Mutating a nanobody against an Ignavibacteria transcriptional regulator

The target is a transcriptional regulator from Ignavibacteria, possibly a single domain of it: MKNKFALVFFLLSFYANQLFSQQGEYPLVSVPQTHDRDIPSGWLLGGSNPQDYAVGVDLGENVSGYASAYLKAVSSKPVGFVTLMQNFKANNYRAQRIKLSASIKTKYLAGWAALWMRVNDIGGKPLSFDDMRNRPLVGTSEWTMVEVVLDVPSISDEISFGLLLQGKGQIWIDNIKISIVNNDVPVTDVLKNKSESYSPKNLDFEE

The starting nanobody, numbered sequentially rather than by an antibody scheme: QVQLVESGGGLVQPGRSLRLSCAASGYTFGLFFSAWYRQAPGKQRELVASIFMFSFINYADSVKGRFTISRDNGKNTVYLQMNSLKPEDTAVYYCNVDFLDYWGQGTQVTVSS

In silico complex, binder last:
């Protein structure tokens, strides 16, 4: 999906909500711009119920530089999830193994959170994927390094990644890096079932 | 042009089942998010079920154990299996994909004796 289309979608939703909330009270007062909904430049906000969450930049929390991004539940009973994410073309990473790393801080997570990444082909079929389902972020933790490691097959078209929050609490992310790593670094791909075989092996008896 | 067409609603007695379908045309689900929402008269639209990617599945508490979301990428279709229907499930049901701010006409589900 094109980033320009997603940005226009969110901006239109924002403007519609502002206009609707102001119809019964023509403004003699400037409409407040909440910084809790400030999507960082270059990022996309998604989710099943993003209105139950806030996103923003925290100038008082960071590992590097002067700021970090955060997701926070703002409902007492949040439904669904929110994600702060990006998409980019896989071209420079094909036939490579990549590592997504980030520093993550959490407070009072009652549900769970994750750093996630997906690699897909041109038709949208997932080729490799990790949403940390076997090691979700929970509770309260000071800044900790989190890593996702995936293969990017030669047929890959797009890579998506992000930070996800489901339920109460707040999560911060900083110091995000994507790097090419060698095959000595084990993958964290949750799609691989290493015990299953989907094709025959050693048919020419030369392995 | 993207079109989302919900179908499969109807009038049913409590305890019966319905299966909703959401078919896309002009768009191949690419398909990191699929969801069903519902809106009863006088209420806000609420999440019923969602799939993020293919493994992160959520249900509203009121439908857990009764409803199942699924998806067939080959048919470009999202489904909602609704079992043990109750009068409080009465609503217009809408699908959503890939976080688009686009909504079809929906499909009416009415559960009454």
């Amino acid at each position: 999906m094109k980033n320009k289309f997603a940005l226009v979608f969110f901006l239109l939703s924002f403007y519609a909500n502002q206009l609707f909330s102001q119809q019964g009270e023509y403004p003699l007062v400037s409409v407040p711009q909440t910084h809790d909904r400030d999507i960082p430049s270059g990022w996309l906000l998604g989710g099943s119920n993003p209105q139950d969450y806030a996103v923003g930049v925290d100038l008082g929390e960071n590992v590097s530089g002067y700021a970090s991004a955060y997701l926070k539940a703002v409902s007492s009973k949040p439904v669904g999830f929110v994600t702060l994410m990006q998409n980019f073309k896989a071209n420079n990473y094909r036939a490579q193994r990549i590592k997504l790393s980030a520093s993550i801080k959490t407070k009072y997570l009652a549900g769970w959170a994750a750093l996630w990444m997906r690699v897909n082909d041109i038709g949208g079929k997932p080729l490799s994927f990790d949403d940390m389902r076997n090691r979700p972020l929970v509770g309260t933790s000071e800044w900790t390094m989190v890593e996702v490691v995936l293969d990017v097959p030669s047929i890959s078209d797009e890579i998506s990644f992000g930070l996800l929050l489901q339920g109460k609490g707040q999560i911060w992310i900083d110091n995000i890096k994507i790097s090419i790593v060698n095959n000595d670094v084990p993958v964290t791909d949750v799609l691989k079932n290493k015990s299953e075989s989907y094709s025959p092996k050693n048919l020419d008896f030369e392995e | 042009q993207v079109q989302l067409v919900e179908s499969g609603g109807g009038l049913v007695q409590p305890g019966r089942s319905l299966r909703l379908s959401c078919a896309a045309s002009g768009y191949t689900f690419g398909l990191f998010f699929s969801a069903w929402y519902r809106q009863a008269p006088g209420k806000q639209r609420e999440l019923v079920a969602s799939i993020f990617m293919f493994s992160f599945i959520n249900y509203a508490d009121s439908v857990k154990g009764r409803f199942t979301i699924s998806r067939d990428n080959g048919k470009n279709t999202v489904y909602l299996q609704m079992n043990s229907l109750k009068p409080e499930d009465t609503a217009v049901y809408y699908c959503n994909v890939d976080f688009l701010d686009y909504w079809g006409q929906g499909t009416q589900v009415t559960v009454s004796s």

All structures and binding effects here are computed, not measured.

Would D101Y in CDR3 be a step backward for this binder? Prediction: Yes, binding worsens sharply. Binder D101 has no stable contact to lose, yet with tyrosine there the nanobody finds no reliable pose. The contacts do not explain why, and the starting design remains the running best.

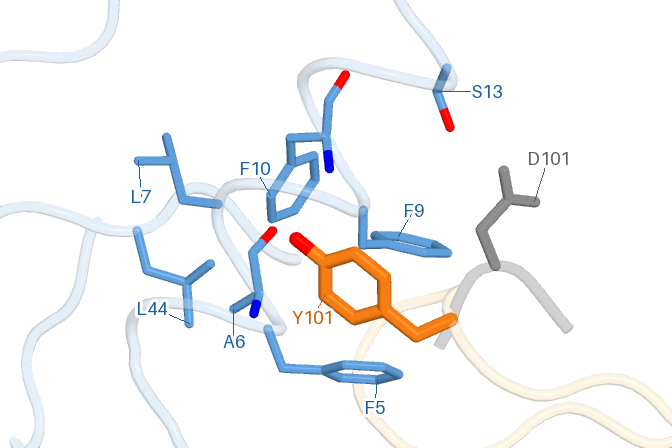
D101Y laid onto the earlier pose near target F9, F10 and L44, with the old side chain gray, the new one orange and target residues blue. The close-ups each come from a single predicted structure, whose polar contacts are dashed; only those that persist from model to model count as bonds in the text.

Is the CDR2 variant S55D predicted to strengthen or weaken binding? Prediction: Strengthen it. Serine hydrogen-bonds to target D131 and R133, while aspartate, in a shifted pose, forms a salt bridge with R133. Pairing opposite charges probably accounts for the gain, and S55D joins the running best.

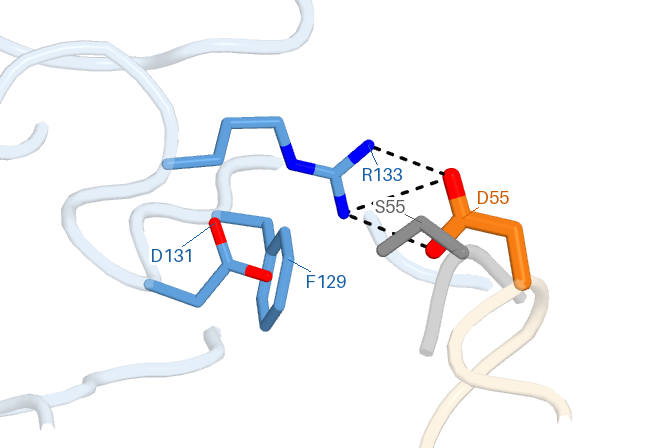
S55D with target F129, D131 and R133.

Does T28N in CDR1 compromise recognition of the target? Prediction: No, recognition is essentially unaffected. Threonine has no steady partner, whereas asparagine hydrogen-bonds to the backbone of target I122 as the pose shifts. That bond may do little more than replace one to water. The mutation is not kept.

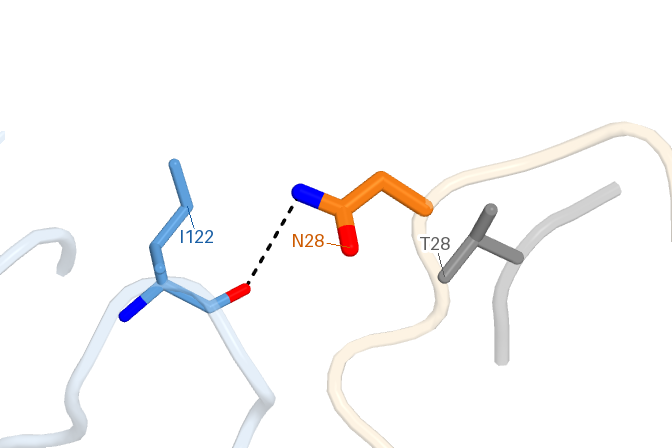
T28N with target I122.

Would the binder bind better or worse after F52P/D55R in CDR2? Prediction: Much worse, with no dependable pose. Binder F52 had packed against target F81, W116 and L164, and D55 had paired with R133. Proline removes the aromatic ring and constrains the backbone, while arginine brings like charge toward R133. Either could be responsible, and both are dropped.

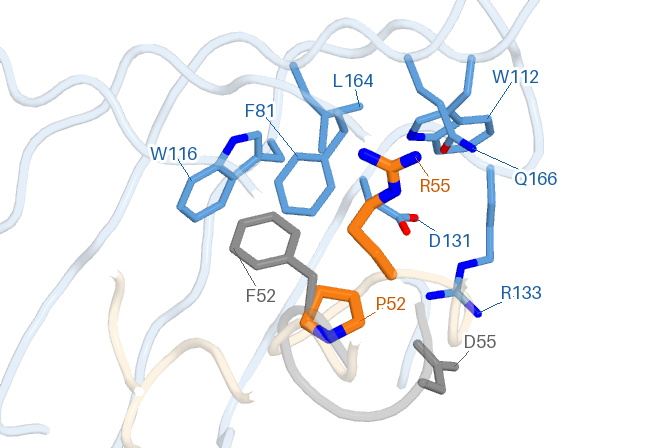
F52P/D55R laid onto the earlier pose, with target F81, W116, R133 and L164.

Would F54L/N58I in CDR2 set the binder back? Prediction: No, it is a step forward. In a shifted pose, leucine keeps the phenylalanine's contacts with target F129 and L191 but loses P126. Binder position 58 trades a hydrogen bond to target Q166 for packing against G80 and F81. Extra nonpolar burial may help, though neither mutation is tested alone. Both enter the running best.

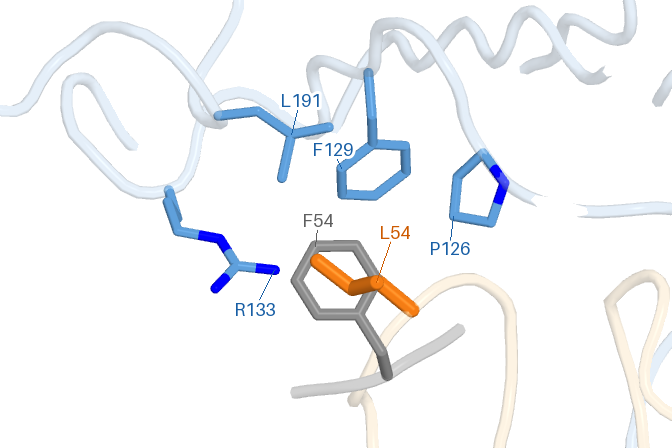
F54L with target P126, F129 and L191.

Is F32S/D101Y, in CDR1 and CDR3, expected to strengthen or weaken binding? Prediction: Neither; it stays about the same. Binder position 32 gives up its packing on target M85, while Y101 reaches target F10. As the pose moves, binder M53 gains a backbone hydrogen bond to R118 and binder L100 meets P50, but framework L47 leaves target V79. Gains and losses may cancel, and neither mutation is kept. The harm D101Y does earlier evidently depends on the surrounding sequence.

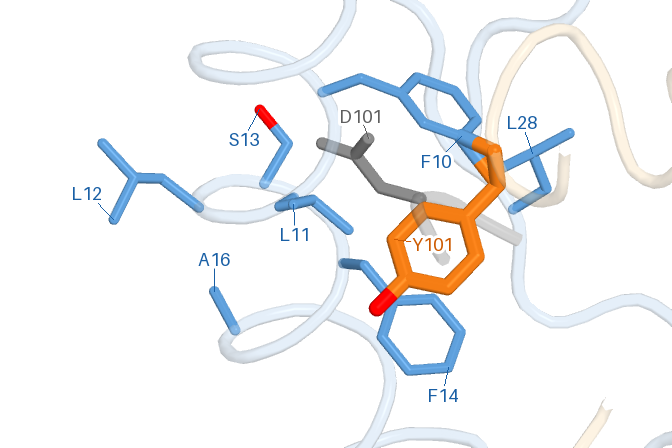
D101Y with target F10 and its neighbors.

Does D55T/F99I, in CDR2 and CDR3, compromise recognition? Prediction: Yes, severely, and no convincing pose emerges. Threonine cannot form D55's salt bridge with target R133, although it removes a like charge near D131. Isoleucine replaces a ring that spans target G46, G47, F81, T83 and M85. Since the starting design docks with uncharged serine at 55, F99I is the likelier cause, but it is not isolated. Both are discarded.

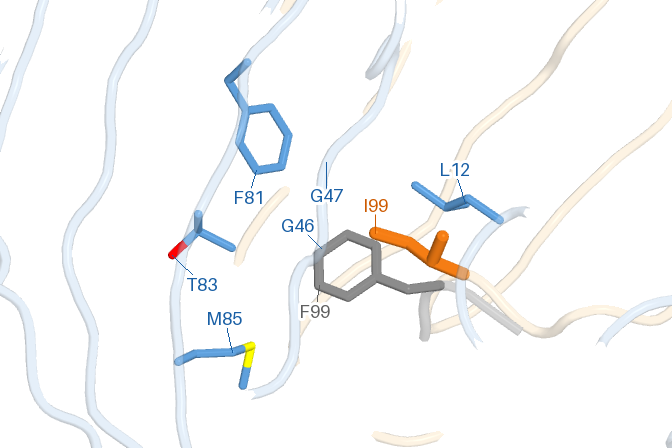
F99I laid onto the earlier pose, with target G46, G47, F81, T83 and M85.

Would the binder fare better or worse with F29S/M53L, in CDR1 and CDR2? Prediction: Better. Binder F29 has no lasting contact, whereas serine settles against target G123 in a shifted pose. Leucine at 53 keeps methionine's packing on target W116 and F129 and exchanges W112 for R118. A small residue may fit the glycine loop, and a less flexible one the aromatic patch, but their shares cannot be separated. Both are carried forward.

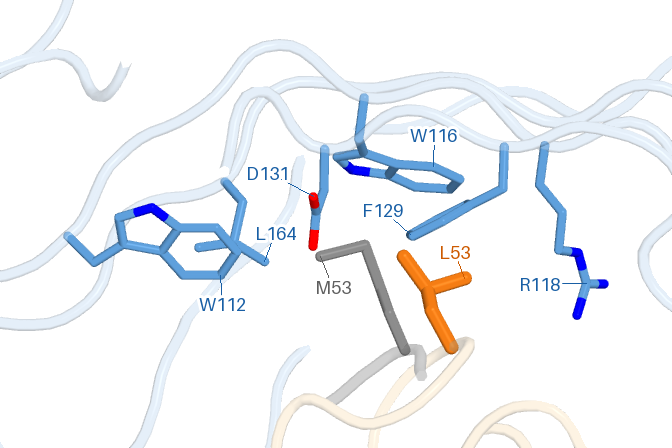
M53L with target W112, W116, R118 and F129.

Would S34A/L54I, in CDR1 and CDR2, be a step backward? Prediction: No, more like standing still. Neither serine nor alanine at binder position 34 engages the target steadily. With a shift in pose, isoleucine at 54 stays on target F129 and swaps L191 for P126, suggesting that this patch accepts several hydrophobic shapes. The running best is unchanged.

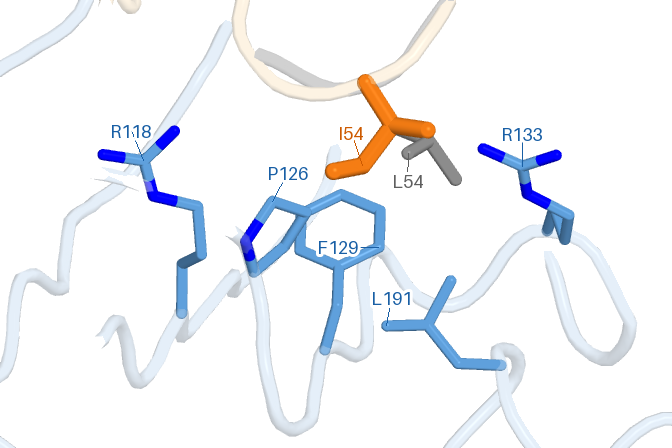
L54I with target P126, F129 and L191.

Is the CDR2 variant F56V predicted to strengthen or weaken binding? Prediction: Weaken it greatly. Phenylalanine lies against target F81, W112, L164 and Q166, and after the pose shifts valine retains only W112. Valine is hydrophobic too, so the loss points to size and ring shape. F56 stays.

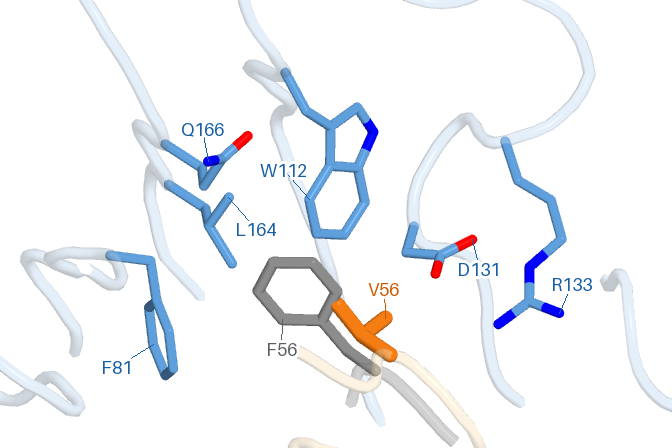
F56V with target F81, W112, L164 and Q166.

Does L100Y/D101K in CDR3 compromise recognition? Prediction: No, it is much the same. Neither original residue holds a steady contact. Y100 packs against target S48 and P50 and hydrogen-bonds to the S48 backbone, while K101 only grazes target Y26. The shifted pose brings binder F32 onto R118 and binder I58 onto Q166, but takes binder F99 off T83. The added contacts yield no clear benefit, and the pair is set aside.

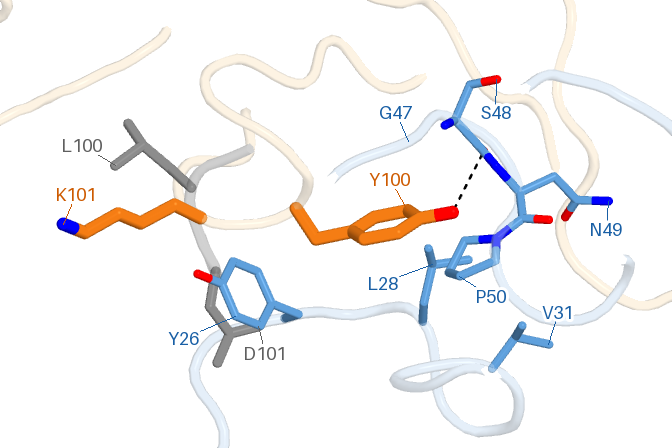
L100Y/D101K with the old binder laid onto the new pose, near target Y26, S48 and P50.

Would the binder bind better or worse after D98E/F99Y in CDR3? Prediction: Far worse. Neither acid at binder position 98 has a stable partner. Tyrosine at 99 keeps target G46 and G47 but loses F81 and T83, perhaps because its hydroxyl fits poorly there. The pose shifts, placing binder F32 against target R118 and S160, and binder R71 near the like-charged R118. D98E may also contribute, and neither mutation is retained.

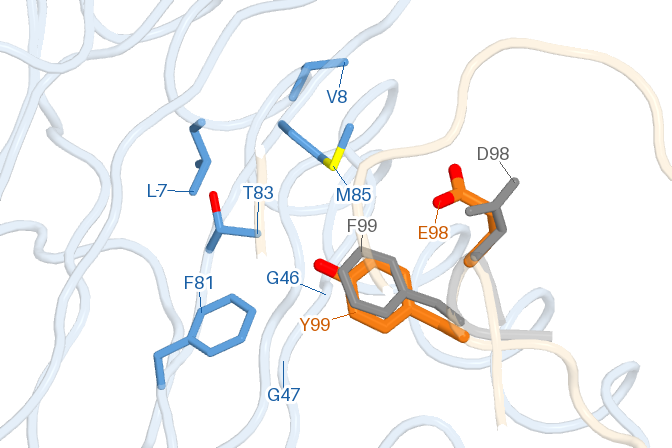
D98E/F99Y with target G46, G47, F81 and T83.

Would S29F/F52L, in CDR1 and CDR2, be a setback? Prediction: Yes, a large one, leaving no reliable pose. Binder S29 had rested on target G123, and F52 on target F81, T83, W116 and L164. Earlier designs dock with F29, so suspicion falls mainly on losing the ring at 52, as in the proline variant. The running best stands.

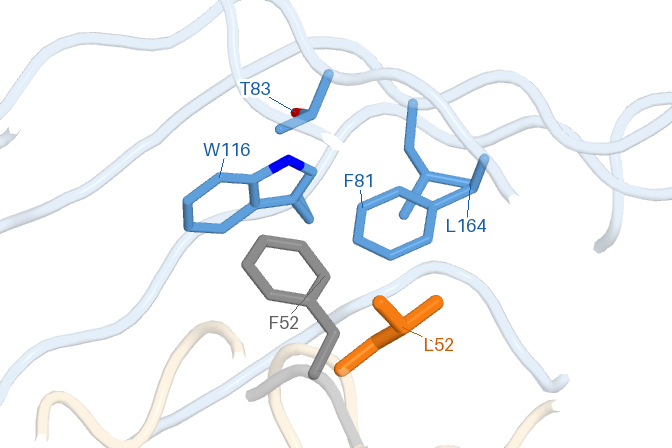
F52L laid onto the earlier pose, with target F81, T83, W116 and L164.

Is F32L/L54D, in CDR1 and CDR2, expected to strengthen or weaken binding? Prediction: Weaken it substantially. Binder F32 only brushes target R118, while leucine packs on both R118 and M85. Aspartate at 54 forms a salt bridge with R118 and touches P126, but abandons target F129 and L191. The shifted pose also puts binder R71 near R118. Lost hydrophobic packing plausibly outweighs the new charge pair, though F32L is not tested separately. Both are dropped.

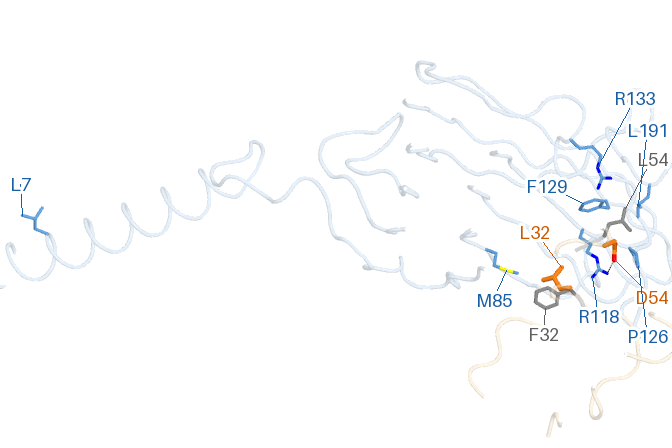
F32L/L54D with target M85, R118, P126, F129 and L191.

Does S29Q in CDR1 compromise recognition? Prediction: No, it changes little. Serine packs against target G123, whereas glutamine, in a shifted pose, skims I122, G123, G124 and E158. A longer polar side chain seems tolerated without adding anything, so S29 stays.

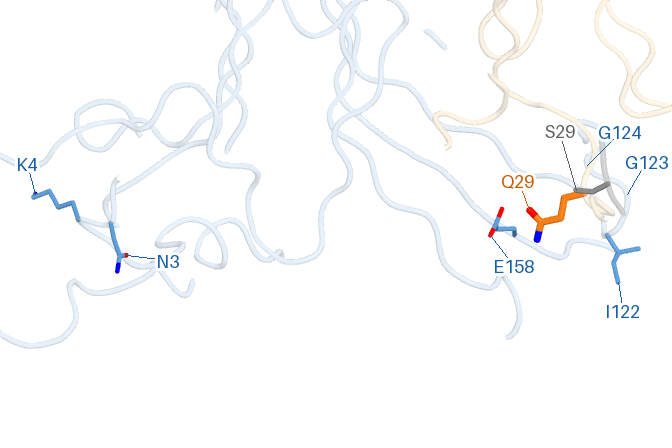
S29Q with target I122, G123, G124 and E158.

The best design overall carries F29S, M53L, F54L, S55D and N58I, and is predicted to bind far better than the start, with a confidently modelled interface: QVQLVESGGGLVQPGRSLRLSCAASGYTSGLFFSAWYRQAPGKQRELVASIFLLDFIIYADSVKGRFTISRDNGKNTVYLQMNSLKPEDTAVYYCNVDFLDYWGQGTQVTVSS

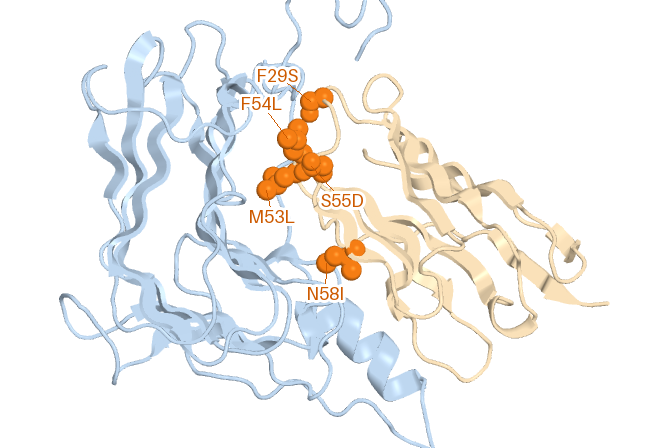
The final complex, with the target pale blue, the binder pale orange and side chains that differ from the start as orange spheres.

What does this target want from a binder? The predictions favor phenylalanine at binder positions 52, 56 and 99, all meeting target F81 and together covering W112, W116, L164, G46 and G47. Every variant replacing one of them fares far worse, though only F56V does so as a single mutation.

Around these rings, the predictions favor hydrophobic side chains: leucine at binder 53 against target W116 and F129, leucine or isoleucine at 54 against F129, and isoleucine at 58 beside G80 and F81. Aspartate suits binder 55, opposite target R133, and serine or glutamine suits binder 29, by target G123. Binder F33, Y37 and L47 gather around target S48 but are never varied.

The changes to avoid, on these predictions, are shrinking the three central rings and probably adding a hydroxyl at binder 99, an acid at 54 or a positive charge at 55. Extra contacts from binder 28, 100 and 101 bring no clear predicted gain.